# Reading an antibody interface on a DUF2795 protein

The target is a DUF2795 domain-containing protein from Paraburkholderia unamae, and the sequence here may be one domain of it. The binding site is largely helical, with neighbouring loops, and mixes hydrophobic side chains with charged ones.

Target sequence: MPASSIPEEPIDLQFSDVLREVRWPANKDELVDAARTAGASNEVLGILDGMPEQDYPNVDSVTRLIGSNYGPGIGA

Starting antibody Fv: VH: EVQLVESGAEVKKPGSSVKVSCKASGGSFDDYAYSWVRQAPGQGLEWMGGIFPLFGRTNYAQKFQGRVTITADRSTSTVYMELSGLRSEDTAVYYCARRYVDDFIWAIDLWGRGTLVTVSS VL: QSVLTQPPSASGTPGQRVTISCSGSSSIIVRYSVYWYQQLPGTAPKLLIYRYDERPSGVPDRFSGSKSGTSASLAISGLRSEDEADYYCATRDFSLGVTVFGGGTKLTVL

All structures and changes in binding described here come from computation, not experiment. H: and L: mark the antibody's heavy and light chains, each numbered sequentially, and unprefixed residues belong to the target. Each step is compared with the parent, the best design up to that point.

## L:Ser33→Asp/L:Phe94→Tyr

What happens when CDR-L1 gains an acid and CDR-L3 a hydroxyl? The pair is predicted to diminish binding sharply. In the parent, L:Ser33 hydrogen-bonds to Asp12, while L:Phe94 rests against Ile11, Asp12 and Ile66. The variant has no reliable pose, so repulsion between L:Asp33 and Asp12 is only a plausible cause.

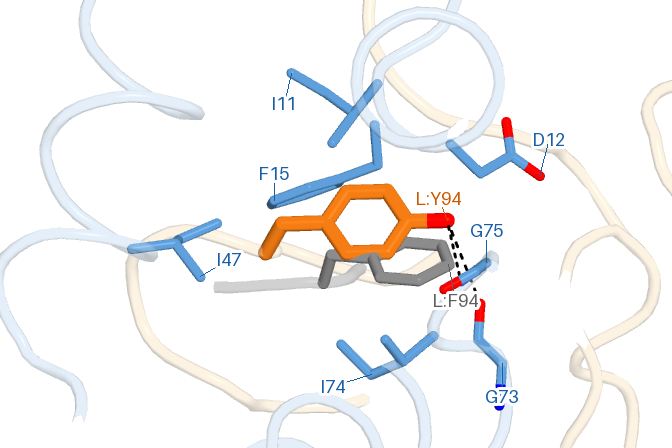
L:Phe94→Tyr near Ile11, Asp12 and Phe15, with the old side chain gray, the new one orange and target residues blue. Here and below, any dashes link polar atoms that lie close in one sampled model; the discussion ignores those that don't recur across predictions.

## H:Phe55→Ile/L:Ser33→Thr

How do branched side chains fare in CDR-H2 and CDR-L1? This design is a better predicted binder and becomes the parent. L:Thr33 keeps serine's hydrogen bonds to Asp12 and adds packing against Pro10, Asp12 and Leu13, presumably through its extra methyl group. H:Ile55 meets Tyr70, whereas the phenylalanine lay against Arg64, Leu65 and Ser68. Either replacement could account for the gain.

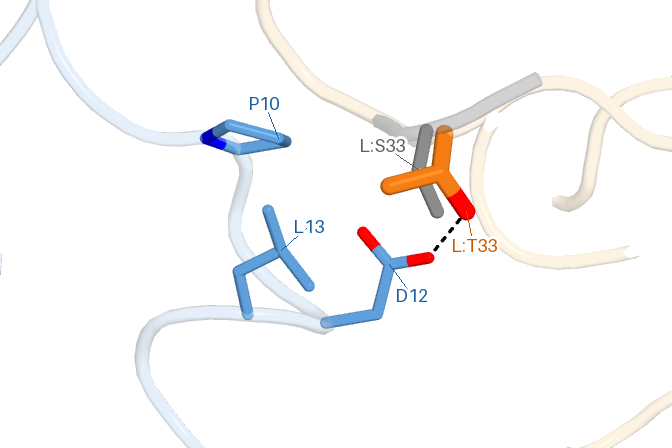
L:Ser33→Thr beside Pro10, Asp12 and Leu13.

## H:Asp31→Glu/H:Asp102→Leu

Can one acid lengthen in CDR-H1 while another turns hydrophobic in CDR-H3? The combination is expected to reduce affinity, so the parent stays. Both aspartates form salt bridges with Arg64. H:Glu31 makes no lasting contact, and H:Leu102 packs against Asp60 and Arg64 without a charge. Removing the like-charge encounter with Asp60 apparently cannot repay the lost bridges, and L:Thr33 also loses its bonds to Asp12.

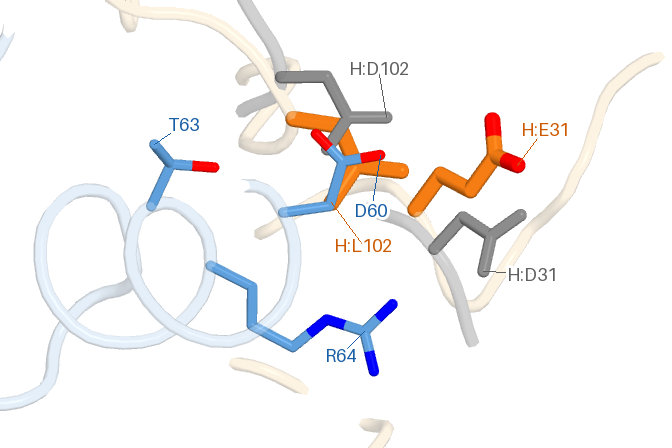
H:Asp31→Glu/H:Asp102→Leu with Asp60, Thr63 and Arg64.

## H:Arg99→Gln/L:Thr33→Leu

What follows from removing a CDR-H3 charge and a CDR-L1 hydroxyl? The variant is predicted to bind far more weakly and is set aside. H:Arg99 only grazes Gly67, but L:Thr33 both packs and hydrogen-bonds at Asp12. Leucine is bulkier and has no side-chain donor, which may matter, although no dependable pose is available to show it.

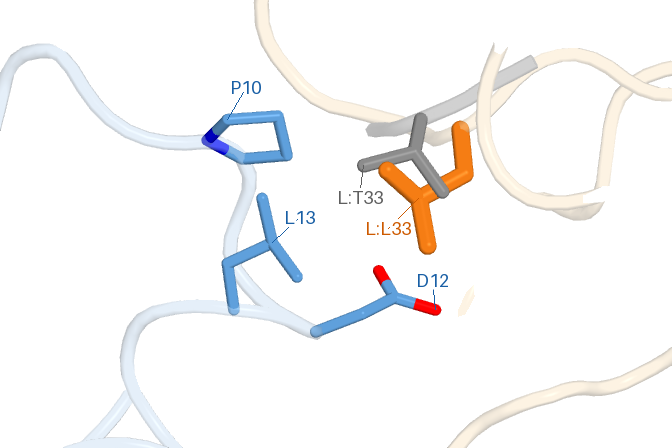
L:Thr33→Leu against Pro10, Asp12 and Leu13.

## H:Ala33→Trp/H:Val101→Asp

Is there room for a large ring in CDR-H1 and another acid in CDR-H3? The pair is predicted to be tolerated, with no clear gain, and the parent is retained. H:Trp33 packs and hydrogen-bonds with Ser68, where alanine merely brushed Gly67. H:Asp101 hardly reaches Arg64, giving up valine's packing on Arg64 and Gly67 and its backbone bond to Thr63. Gain and loss may cancel.

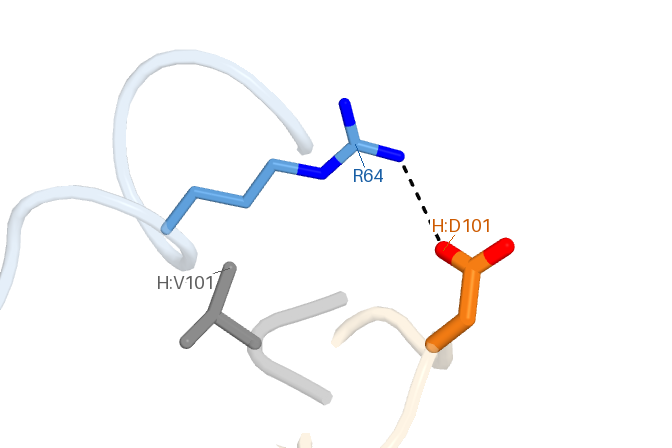
H:Val101→Asp near Arg64, with the old binder laid onto the new pose.

## H:Val101→Ile/L:Ser95→Thr

What does an extra carbon in each of CDR-H3 and CDR-L3 do? It yields a poorer predicted binder, which is dropped. L:Thr95 packs and hydrogen-bonds with Glu43 just as serine does. H:Ile101 still touches Arg64 but loses Gly67 and the backbone bond to Thr63, making the heavy-chain replacement the likelier cause.

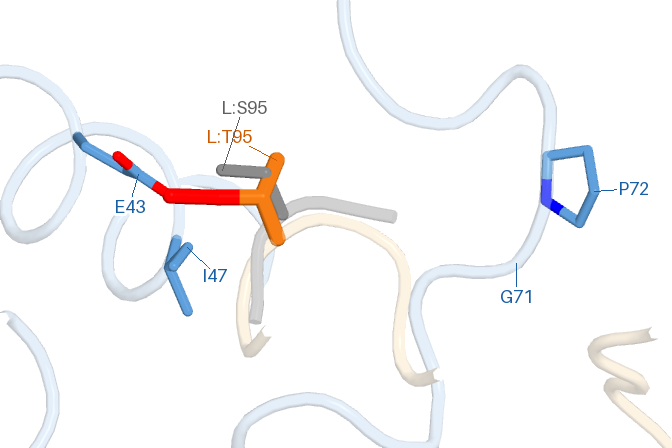
L:Ser95→Thr near Glu43, Ile47 and Pro72.

## L:Tyr32→Asn/L:Thr33→Ala

How does CDR-L1 respond when two neighbours shrink? Predicted binding is greatly diminished, and the parent stands. L:Tyr32 lies against Ile11 and Glu43 and hydrogen-bonds to the latter, while L:Thr33 holds Asp12. Their replacements only skim Ile11 and Asp12, respectively. A new salt bridge from L:Arg51 to Asp12 seems insufficient compensation.

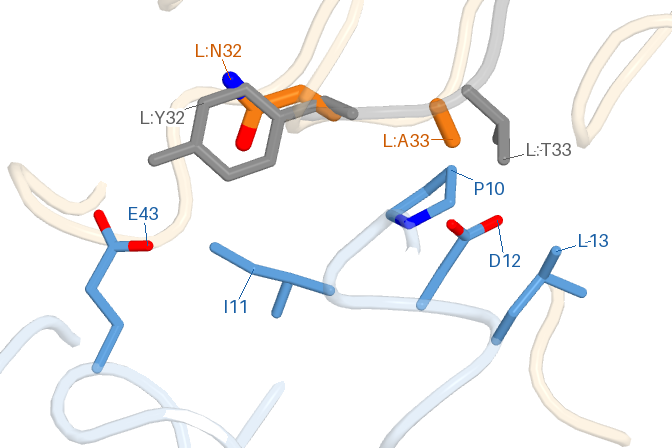
L:Tyr32→Asn/L:Thr33→Ala facing Ile11, Asp12 and Glu43.

## H:Phe104→Leu/L:Arg31→Ser

What if a CDR-H3 ring and a CDR-L1 arginine both give way to smaller residues? This is expected to reduce affinity severely and is not kept. H:Phe104 fits among Ser16, Leu19, Arg20, Val59 and Thr63, and L:Arg31 makes a backbone-to-backbone hydrogen bond with Ile11. Leucine may underfill the ring's site, but the new pose is too uncertain to tell.

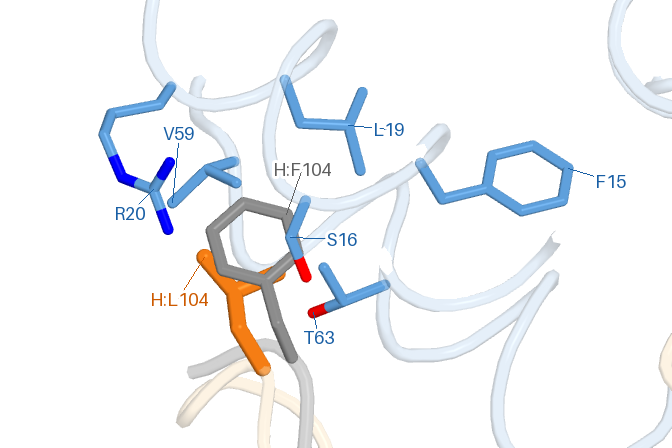
H:Phe104→Leu among Phe15, Leu19, Arg20, Val59 and Thr63.

## L:Arg31→Phe/L:Phe94→Met

Does it help to add a ring in CDR-L1 and remove one in CDR-L3? The result is a much poorer predicted binder, leaving the parent in place. No trustworthy pose emerges. Flexible methionine may not reproduce the ring's fit against Ile11, Asp12 and Ile66, and L:Phe31 removes a positive charge from a loop facing acidic residues.

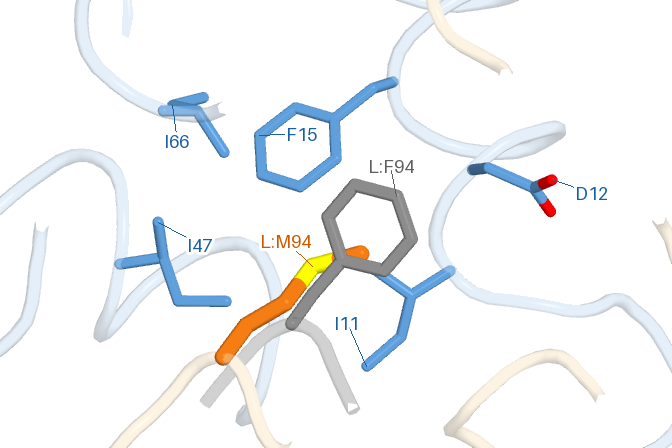
L:Phe94→Met near Ile11, Asp12, Phe15 and Ile66.

## H:Phe52→Trp/L:Tyr52→His

What comes of enlarging the ring in CDR-H2 and shrinking the one in CDR-L2? The pair is predicted to be advantageous, and both replacements enter the parent. H:Trp52 packs against Leu65 and Ser68 instead of Arg64 and Ser68, so its broad ring may benefit from a more hydrophobic partner. L:His52 only brushes Pro10 and Leu13, where tyrosine packed on Pro10. L:Ser95 also gains a backbone bond to Glu43, and the credit cannot be divided.

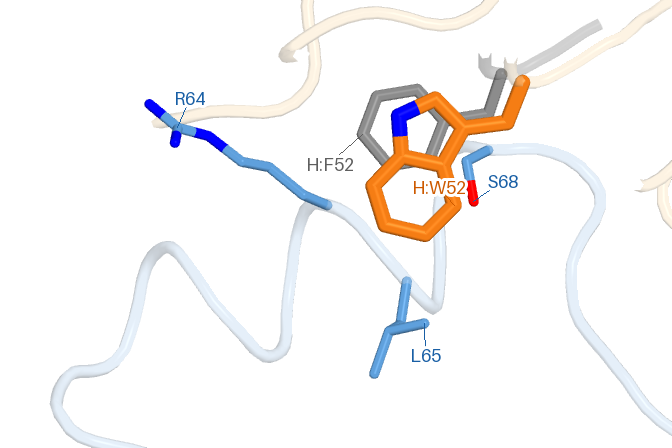
H:Phe52→Trp beside Arg64, Leu65 and Ser68.

## H:Ile51→Leu/H:Val101→His

How do an isomer in CDR-H2 and an imidazole in CDR-H3 fare? They are predicted to be very damaging and are discarded. Neither residue at H:51 steadily touches the target. H:His101 keeps the backbone bond to Thr63 and the packing on Arg64 but loses Gly67, while H:Asp102 loses its bridge to Arg64. The ring may disturb the loop, though an internal effect of H:Leu51 is also possible.

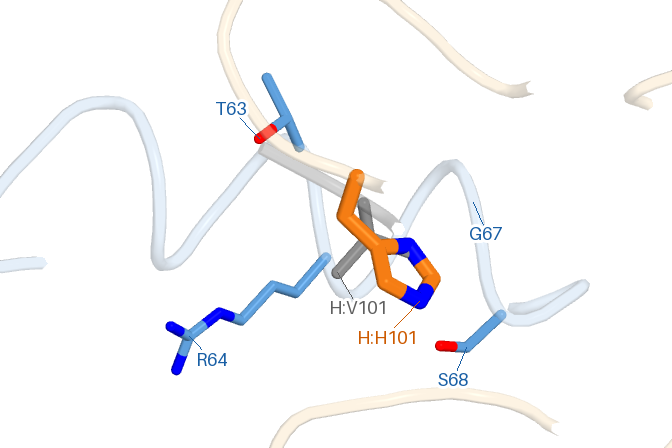
H:Val101→His near Thr63, Arg64 and Gly67.

## H:Val101→Thr/H:Asp102→Gly

Can CDR-H3 take a hydroxyl and shed the adjacent side chain? The design is predicted to bind more weakly, so the parent continues. H:Thr101 retains Arg64 but neither Gly67 nor the bond to Thr63. H:Gly102 cannot bridge to Arg64 and may loosen the loop. Again, removing an acid near Asp60 brings no net predicted benefit.

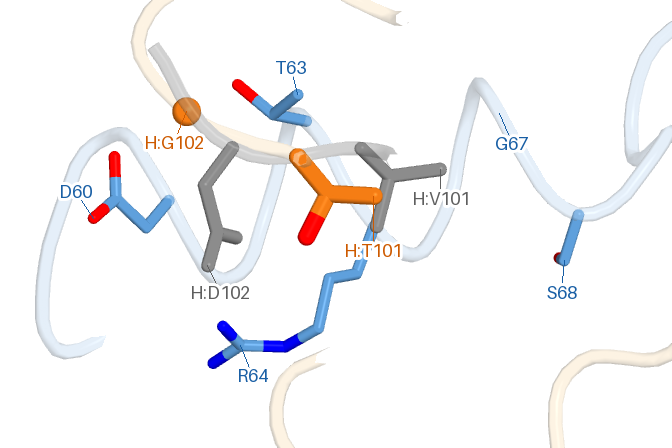
H:Val101→Thr/H:Asp102→Gly with Asp60, Thr63, Arg64 and Gly67.

## H:Gly50→Thr/H:Asp102→Glu

What about a side chain added in CDR-H2 and a longer acid in CDR-H3? Expected affinity falls steeply, and neither is kept. H:Glu102 still touches Asp60 but no longer bridges to Arg64, suggesting that reach matters as well as charge. H:Thr50, like the glycine, has no stable target contact, yet may displace its loop: H:Trp52 leaves Leu65 and H:Ile55 leaves Tyr70.

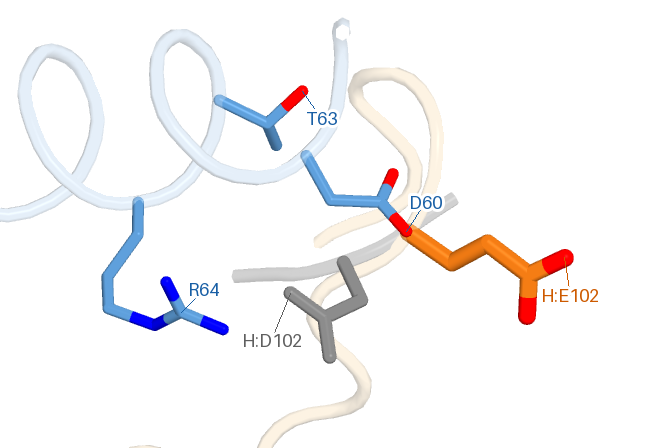
H:Asp102→Glu near Asp60, Thr63 and Arg64.

## H:Val101→Asn/L:Tyr32→Asn

How does asparagine serve in both CDR-H3 and CDR-L1? The pair is predicted to diminish binding and is passed over. H:Asn101 preserves valine's contacts and adds a hydrogen bond to Ser68. L:Asn32, however, gives up Ile11 and Glu43 and just grazes Pro10 and Asp12. The missing tyrosine is the more probable explanation.

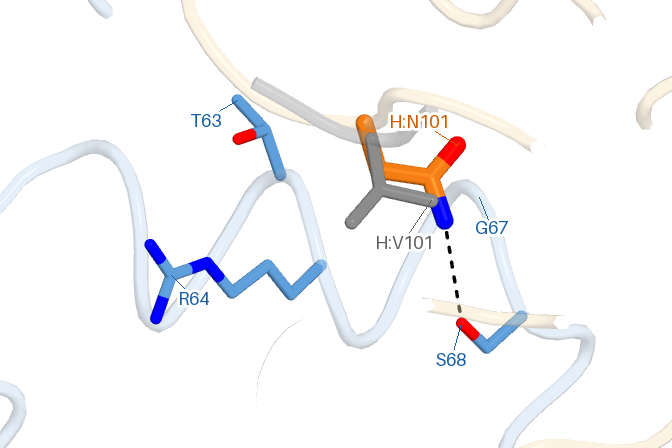
H:Val101→Asn among Thr63, Arg64, Gly67 and Ser68.

## L:Arg31→Asn/L:Phe94→His

What do neutral polar residues do at these CDR-L1 and CDR-L3 positions? They give a far poorer predicted binder, which is not carried forward. L:Asn31 keeps the backbone bond to Ile11 but loses arginine's packing there and its salt bridge with Glu43. L:His94 lies against Ile11 and Glu43 instead of Asp12 and Ile66. The pose shifts and H:Val101 releases Thr63, suggesting that these light-chain contacts help position the heavy chain.

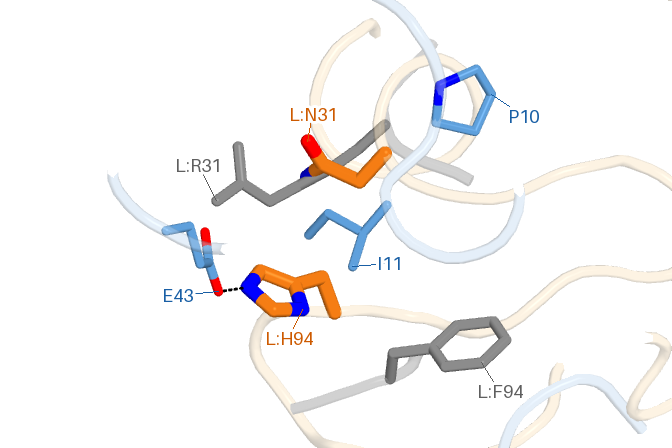
L:Arg31→Asn/L:Phe94→His near Ile11 and Glu43, with the old binder laid onto the new pose.

## H:Asp31→Asn/L:Tyr32→Ser

Will an amide in CDR-H1 and a small hydroxyl in CDR-L1 serve? The replacements are expected to reduce affinity greatly, so the parent holds. Uncharged H:Asn31 loses the salt bridge and scarcely meets Arg64. L:Ser32 hydrogen-bonds to Asp12 but no longer spans Ile11 and Glu43. The pose moves, perhaps because both chains lose an anchor.

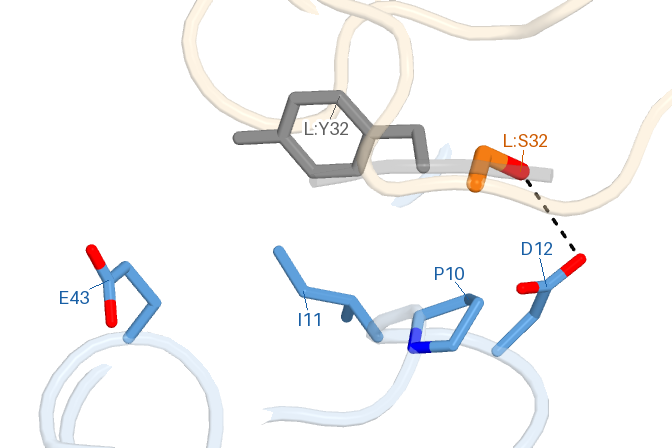
L:Tyr32→Ser near Ile11, Asp12 and Glu43.

## H:Asp31→Ala/H:Asn59→Gly

What is the effect of trimming side chains in CDR-H1 and CDR-H2? The variant is predicted to bind much more weakly and is left behind. H:Ala31 offers Arg64 a backbone hydrogen bond in place of packing and a salt bridge. Position H:59 has only marginal contact with Asn69 either way. The lost charge is the clearer suspect, although glycine could also destabilize its surroundings.

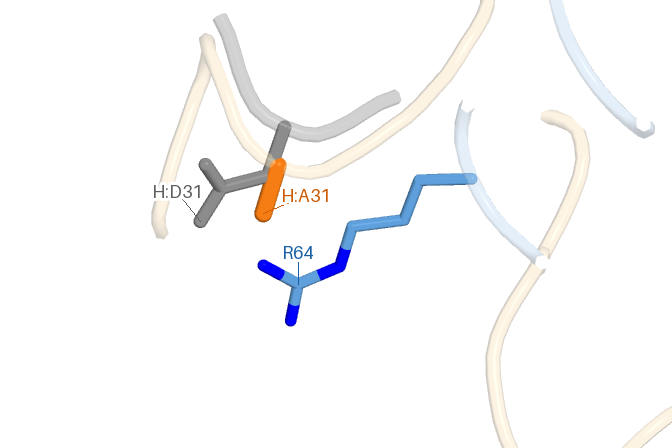
H:Asp31→Ala beside Arg64.

## The resulting design

The best design carries H:Phe52→Trp/H:Phe55→Ile/L:Ser33→Thr/L:Tyr52→His. It is a far better predicted binder than the start, and its modelled interface is moderately confident.

Final sequence: VH: EVQLVESGAEVKKPGSSVKVSCKASGGSFDDYAYSWVRQAPGQGLEWMGGIWPLIGRTNYAQKFQGRVTITADRSTSTVYMELSGLRSEDTAVYYCARRYVDDFIWAIDLWGRGTLVTVSS VL: QSVLTQPPSASGTPGQRVTISCSGSSSIIVRYTVYWYQQLPGTAPKLLIYRHDERPSGVPDRFSGSKSGTSASLAISGLRSEDEADYYCATRDFSLGVTVFGGGTKLTVL

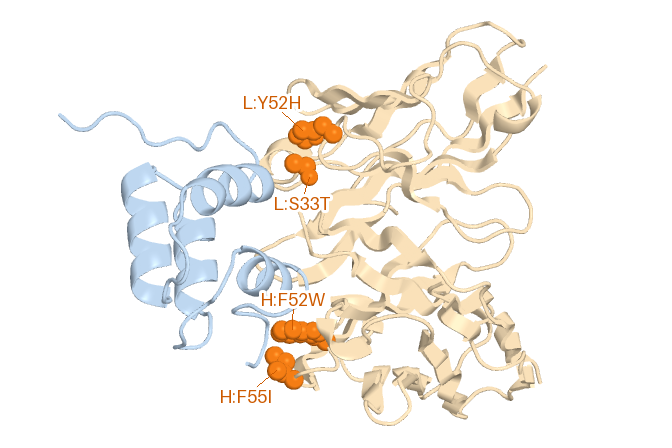
The whole final complex, with the target pale blue, the binder pale orange and side chains that differ from the start as orange spheres.

## What the predictions favor

Because replacements come in pairs, each position's preference is an inference. On the light chain, the predictions favor a small hydroxyl-bearing residue at L:33 facing Asp12, with threonine adding packing. They also favor arginine at L:31 and tyrosine at L:32 to engage Ile11 and Glu43, and phenylalanine at L:94 against Ile66.

On the heavy chain, they favor short acids at H:31 and H:102 to pair with Arg64, even with Asp60 nearby. Compact valine suits H:101, although aspartate is tolerated alongside H:Trp33. Tryptophan at H:52 and isoleucine at H:55 cover Leu65, Ser68 and Tyr70. H:Phe104 and the unvaried H:Trp106 supply broad aromatic packing around Phe15 and Thr63.

The changes to avoid, by these predictions, are lengthening or neutralizing the acids facing Arg64, shrinking L:Tyr32, replacing L:Arg31 or L:Phe94, and removing the hydroxyl that meets Asp12.